A binder for this site has to cover a largely helical surface on which an exposed tryptophan and small nonpolar side chains lie among acidic and basic ones. Burying nonpolar surface is generally favorable, while burying a charge without a partner is costly. The target is a bacterial DNA-binding ferritin-like protein, which protects against oxidative damage.

Target sequence: MLTQETPKTSSPAASAPAAGANQVALALGKLLADTHALYLKTHGYHWNVRGPQFPALHHLFEEQYKSLWASLDEIAERIRALGALAPQGYASMANLTGVKDGDPHWSAQEMLRDLLSDHEQVCGTVKAAIQAAEAAGDAATVDLLNDRLAAHEKQAWMLRATLAPN

Starting binder, a 72-residue miniprotein: MSDKEYTEEESKEMMRRLNKQGPVYEEAIKAILKGDKKTARRILEKLKENPEEYFKKENWEKFKKEIEERLQ

Structure prediction before any mutation:
Amino acid sequence: MLTQETPKTSSPAASAPAAGANQVALALGKLLADTHALYLKTHGYHWNVRGPQFPALHHLFEEQYKSLWASLDEIAERIRALGALAPQGYASMANLTGVKDGDPHWSAQEMLRDLLSDHEQVCGTVKAAIQAAEAAGDAATVDLLNDRLAAHEKQAWMLRATLAPN
Amino acid sequence: MSDKEYTEEESKEMMRRLNKQGPVYEEAIKAILKGDKKTARRILEKLKENPEEYFKKENWEKFKKEIEERLQ
């Protein structure tokens, strides 16, 4: 049985109101995957961080992963409002995200630098999504994305301040 | 840098300061991104009155420079 007819149906394209709305939903999908991956990594570093700064870092990483977790619904529900399904599942997220898993064996300093690099990378993803939303005339999505950009810049600032020499 | 020994109290104090910095930074950046430079300038002027309450000296200079450049 080498050949079984594959289903002919691809899912119908979502009835997007404009071609630009589809591009916005795709950009938000990548942002959702990046945000989810960064949430998972930050939550894991909260468990595994060691060293003389443990009490401070344990708390810092907790505040950061809670903020990331809270933002997932905001992003995903905007995708839904645009008429698309939100990406879901480990395989789908892994295929979309550029954020790497990290390593629980890394030192506290390496974890901090890894998270800083990730927030900077995700700022790039947010800026690309802003460009797509602007091109589509989607002011509501631009407003949401400016909130996300400020949040990631804040988290990067917190990480840089923690890395700064005394 | 990571070879400094921290007491639990020292770590908590560092965290109190960082927790003051974060919301102020985010409010300023958000205001700038949304075109509300007046609010960002007000935040900066308030912080100039007593920056050491929120920042170590080096971090204050970086914060100040970054916000001022965006307000031009």

All structures and outcomes here are computed rather than measured, so every verdict on binding is a prediction drawn from a modelled interface.

In the starting model, the binder's first helix runs from target A56 across to target D143 and D147, and its third helix meets target E153 and W157. Each mutant is compared with the parent sequence, meaning the best design so far, and its mutations are kept only if it improves on that parent.

Problem 1. Rate K56→T, in a binder loop, as positive, negative or null for affinity.

Solution. Negative, by prediction. Binder K56 only grazes target N166, yet with the shorter, uncharged threonine the binder has no reliable placement. So faint a contact does not explain the loss.

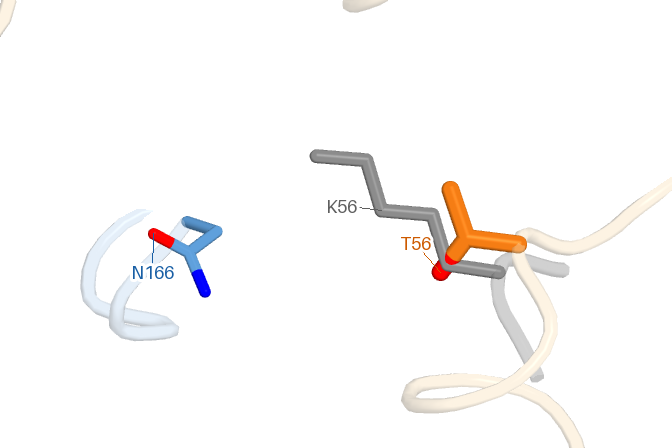
Binder K56→T beside target N166, with the old side chain in gray, the new one in orange and the target in blue. These views use one predicted model apiece and draw its polar contacts as dashes; the text follows the consensus of the predictions, so the two can differ.

Problem 2. Will S11→L, in the first helix, let the binder engage the target more strongly?

Solution. No, it is predicted to bind far less strongly. The small, polar serine brushes target P52 and A56. Leucine offers more nonpolar surface, but the model settles on no dependable complex, leaving the cause unclear.

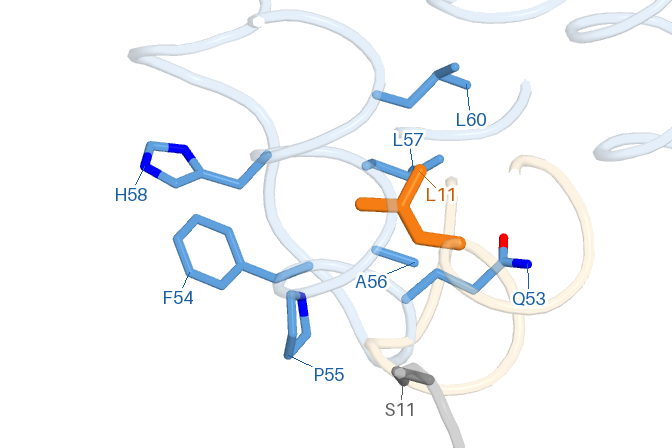
Binder S11→L, overlaid on the parent's pose, near target Q53, P55 and A56.

Problem 3. Should we expect L33→S, in the first helix, to leave binding intact or change it?

Solution. Expect a change, much for the worse. Binder L33 rests against target N146, L149 and A150, and with serine the docking becomes uncertain. A small hydroxyl side chain probably cannot cover this mostly nonpolar patch.

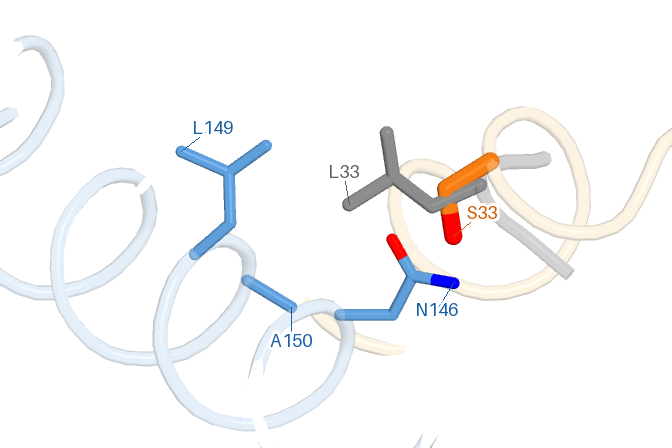
Binder L33→S with target N146, L149 and A150.

Problem 4. Should E66→W, in the third helix, worry or reassure us about binding?

Solution. It should worry us, as binding is predicted to worsen sharply. Binder E66 lies near the like-charged target E153, so removing its charge might seem helpful, but the mutant finds no convincing fit. The bulky indole may be hard to accommodate there.

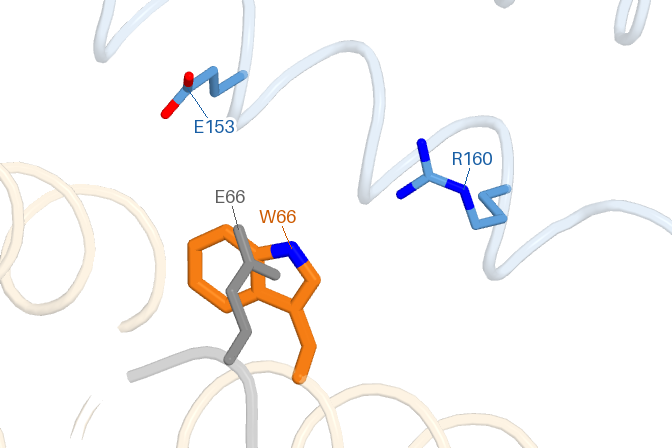
Binder E66→W with target E153 and R160.

Problem 5. True or false: K34→M, in the first helix, makes this a weaker binder.

Solution. True, it is predicted to be much weaker. Binder K34 forms salt bridges with target D143 and D147 and leans on N146. Methionine keeps a long, flexible chain but has no charge, which may be why the binder loses its defined position.

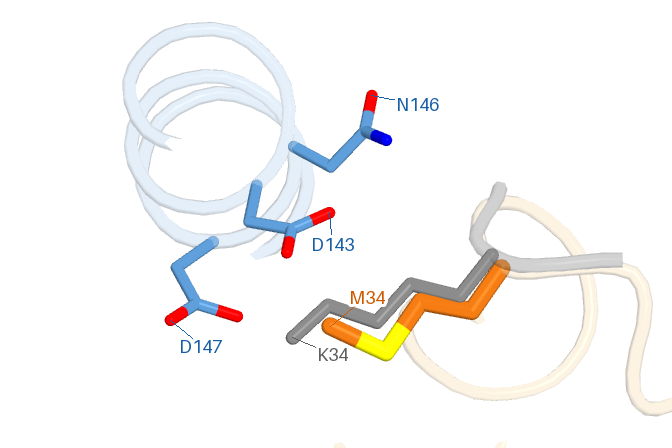
Binder K34→M with target D143, N146 and D147.

Problem 6. If K34→Y + F63→W went into the binder, would the complex be more or less stable?

Solution. Far less stable, the model predicts, with no trustworthy arrangement of the pair. Tyrosine cannot reproduce the lysine's salt bridges, and tryptophan enlarges a third-helix ring that already touches target W157. Either mutation could be responsible, though the result fits a need for charge at position 34 in this parent.

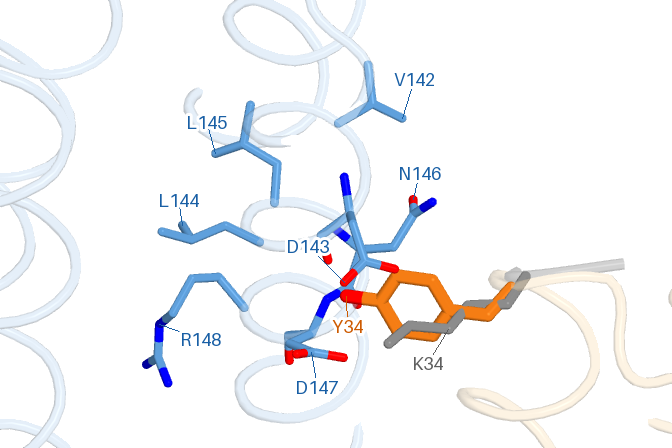
Binder K34→Y, overlaid on the parent's pose, near target D143, N146 and D147.

Problem 7. Rate K30→H + F63→V, in the first and third helices, as positive, negative or null for affinity.

Solution. Strongly negative, by prediction. Binder K30 lies against target D147, and binder F63 against target W157. Histidine is shorter than lysine and mostly neutral, and valine gives up the aromatic ring. Both contacts may suffer, but the mutant cannot be placed reliably and the effects cannot be separated.

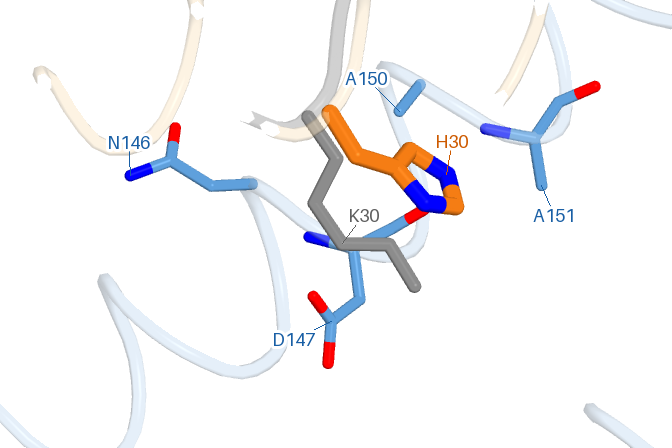
Binder K30→H, overlaid on the parent's pose, near target D147 and A150.

Problem 8. Will S11→L + K56→T let the binder engage the target more strongly?

Solution. Yes, it is predicted to bind far more strongly, and this mutant becomes the parent sequence. Binder L11 now sits against the nonpolar ring of target P55, while T56 still only skims target N166. Elsewhere, binder N59 gains a hydrogen bond to the backbone of target A161, binder K30 reaches target A150, and binder M15 trades target L60 for H59. Binder K34 lets go of target D143 and N146.

Each mutation is unfavorable alone, so the gain belongs to the pair. Together they may seat the binder a little differently, although the contacts do not show why both are needed.

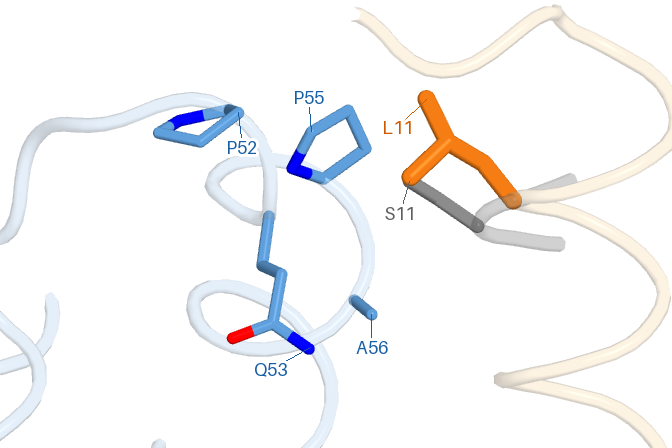
Binder S11→L with target P52, Q53, P55 and A56.

Problem 9. Should we expect Y25→W, in the first helix, to leave binding intact or change it?

Solution. Expect a large change for the worse. Binder Y25 nestles among target E153, K154 and W157, whereas the mutant has no well-defined binding position. Tryptophan is also aromatic, but it is probably too large for this space.

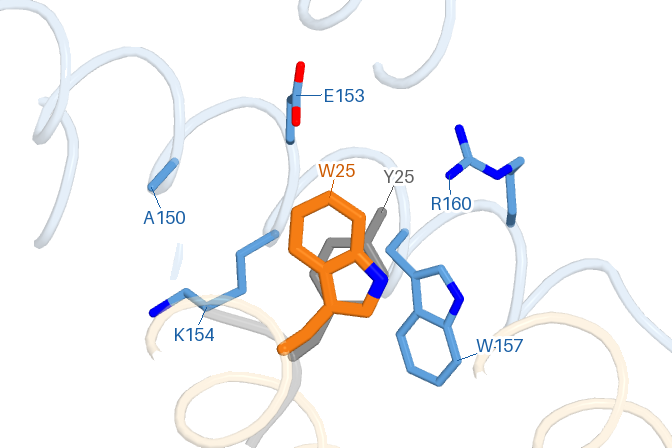
Binder Y25→W with target E153, K154, W157 and R160.

Problem 10. Is A31→L, in the first helix, cause for concern or for optimism?

Solution. Concern, since predicted binding falls steeply and the docking turns uncertain. Binder A31 makes no lasting contact with the target, so the interface offers no explanation. Leucine might crowd the binder's own fold.

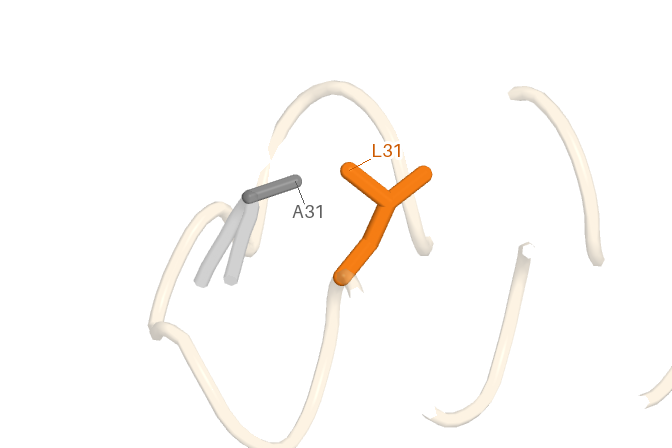
Binder A31→L, overlaid on the parent's pose, with no target residue near enough to draw.

Problem 11. True or false: M15→G + L33→V, both in the first helix, makes this a weaker binder.

Solution. True, it is expected to be far weaker. Binder M15 covers target A56 and H59, and binder L33 covers target L149 and A150. Both mutations remove nonpolar surface, and glycine also tends to destabilize helices. Either could account for the lack of a clear modelled complex.

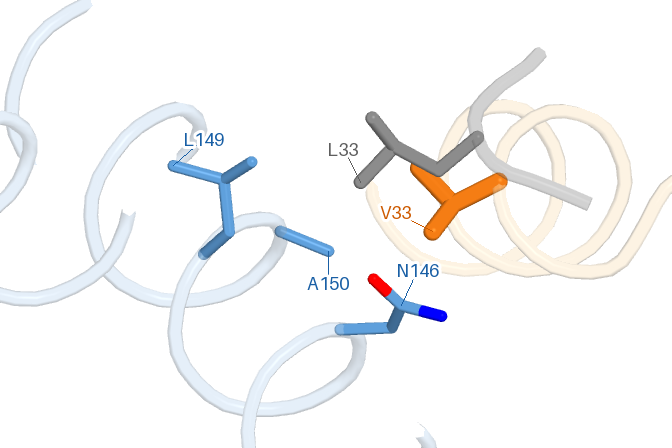
Binder L33→V with target N146, L149 and A150.

Problem 12. If Q21→D + K62→E went into the first and third helices, would the complex be more or less stable?

Solution. Much less stable, as computed. Binder Q21 hydrogen-bonds to target W157, and binder K62 lies against the same residue. The mutant has no dependable pose, perhaps because these shorter, acidic side chains cover the indole poorly and resist burial. Neither mutation is tested alone.

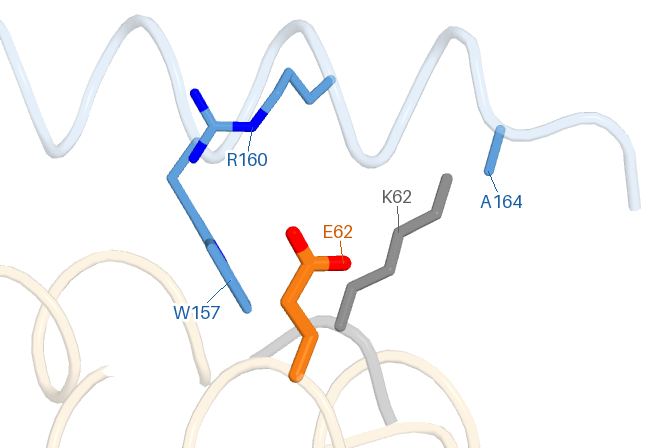
Binder K62→E with target W157, R160 and A164.

Problem 13. Rate K12→E + Q21→E, both in the first helix, as positive, negative or null for affinity.

Solution. The prediction is strongly negative. Binder E21 loses glutamine's hydrogen bond and only grazes target W157 and A161. The binder shifts, parting its Y6 from target P52 and its N59 from target A161. Position 21 may prefer a neutral amide to either acid. Binder position 12 has no persistent target contact before or after, but its charge reversal could still contribute.

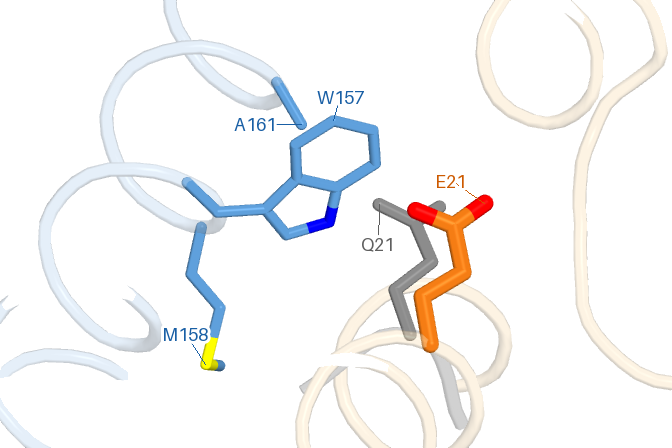
Binder Q21→E with target W157, M158 and A161.

Problem 14. Will K62→M, in the third helix, let the binder engage the target more strongly?

Solution. Yes, more strongly in the model, and this mutant becomes the parent sequence. Binder M62 keeps the contact with target W157 and adds one with R160. Binder Q21 now also presses against target W157, binder Y25 hydrogen-bonds to target R160, and binder E58 meets target A164. Methionine plausibly covers the indole without bringing a positive charge near the arginine.

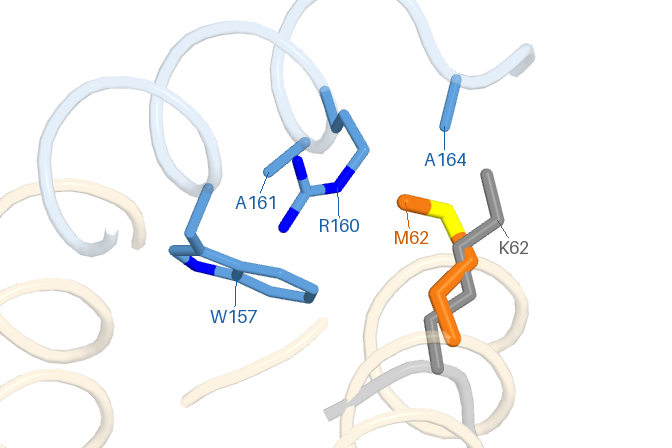
Binder K62→M with target W157, R160, A161 and A164.

Problem 15. Should we expect E26→R, in the first helix, to leave binding intact or change it?

Solution. Expect it to change greatly, for the worse. Binder E26 touches target A150 and forms a salt bridge with K154. Arginine pairs instead with target D143 in a shifted pose, and binder Y6, E58 and N59 lose contacts with target P52, A164 and A161, respectively. Repulsion from K154 may drive the move, and the new salt bridge apparently does not repay its cost.

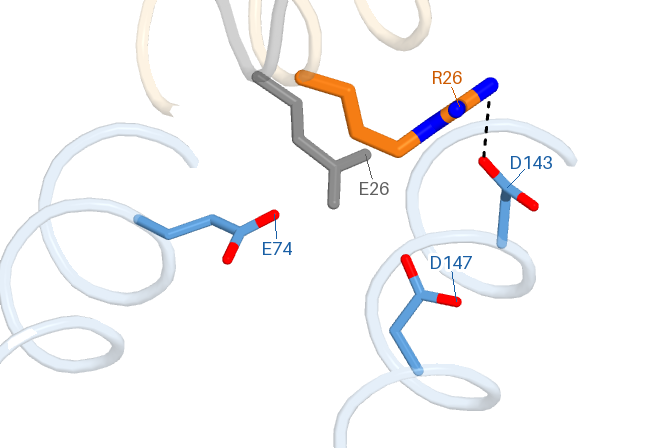
Binder E26→R, with the parent overlaid on the new pose, near target E74, D143 and D147.

Problem 16. Should F55→Y + E66→Q, in a loop and the third helix, worry or reassure us about binding?

Solution. It should worry us, because predicted binding is far poorer. Either ring at binder position 55 touches target W157. In this parent, binder E66 rests on W157 and forms a salt bridge with target R160, while glutamine scarcely reaches either. Binder Y25 also loses its hydrogen bond to R160, though binder L33 gains contact with target N146. The loosened hold on R160 is the likelier cause, but the added hydroxyl at 55 cannot be excluded.

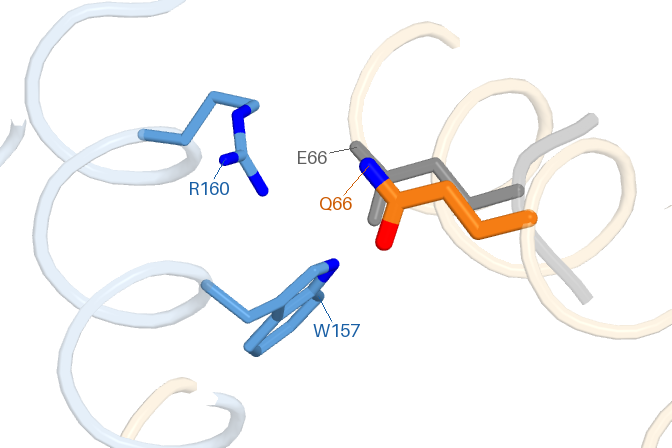
Binder E66→Q with target W157 and R160.

The best design carries S11→L + K56→T + K62→M and is predicted to bind far better than the starting binder, with a confidently modelled interface.

Final sequence: MSDKEYTEEELKEMMRRLNKQGPVYEEAIKAILKGDKKTARRILEKLKENPEEYFTKENWEMFKKEIEERLQ

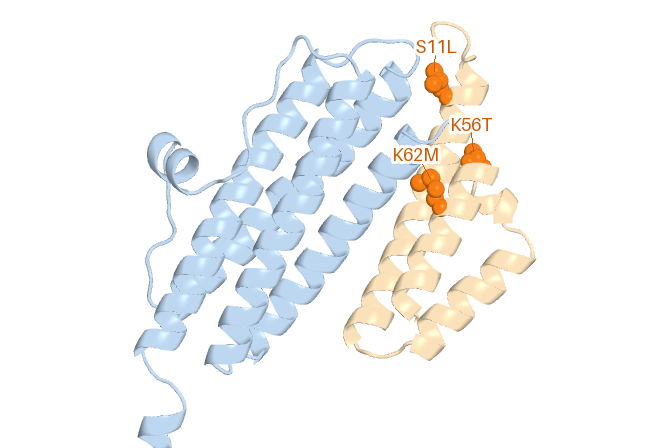
The final complex, with the target in pale blue, the binder in pale orange and the side chains of S11→L + K56→T + K62→M as orange spheres.

The predictions favor a binder that surrounds target W157, using aromatic rings at binder positions 25, 55 and 63, methionine at 62 and a neutral, hydrogen-bonding glutamine at 21. Around this center they favor matched charges, with binder E26 facing target K154, binder E66 facing target R160 and binder R70 facing target E153. Binder N59 adds a hydrogen bond to the target's backbone.

Along the binder's first helix, nonpolar side chains at 11, 15, 18, 29 and 33 cover the target's P55, A56, M158, A150 and L149. Leucine at 11 is favored together with threonine at 56, and neither is favored alone. Lysine at 34 appears important in the starting pose, although its salt bridges are absent from the final interface.

The predictions argue against tryptophan at binder positions 25 and 66, leucine at 31, a smaller side chain at 33 and a reversed charge at 26. Acids at 21 and 62, replacements for F63 and loss of the charge at 66 to glutamine also look unfavorable, though that evidence comes only from paired mutations.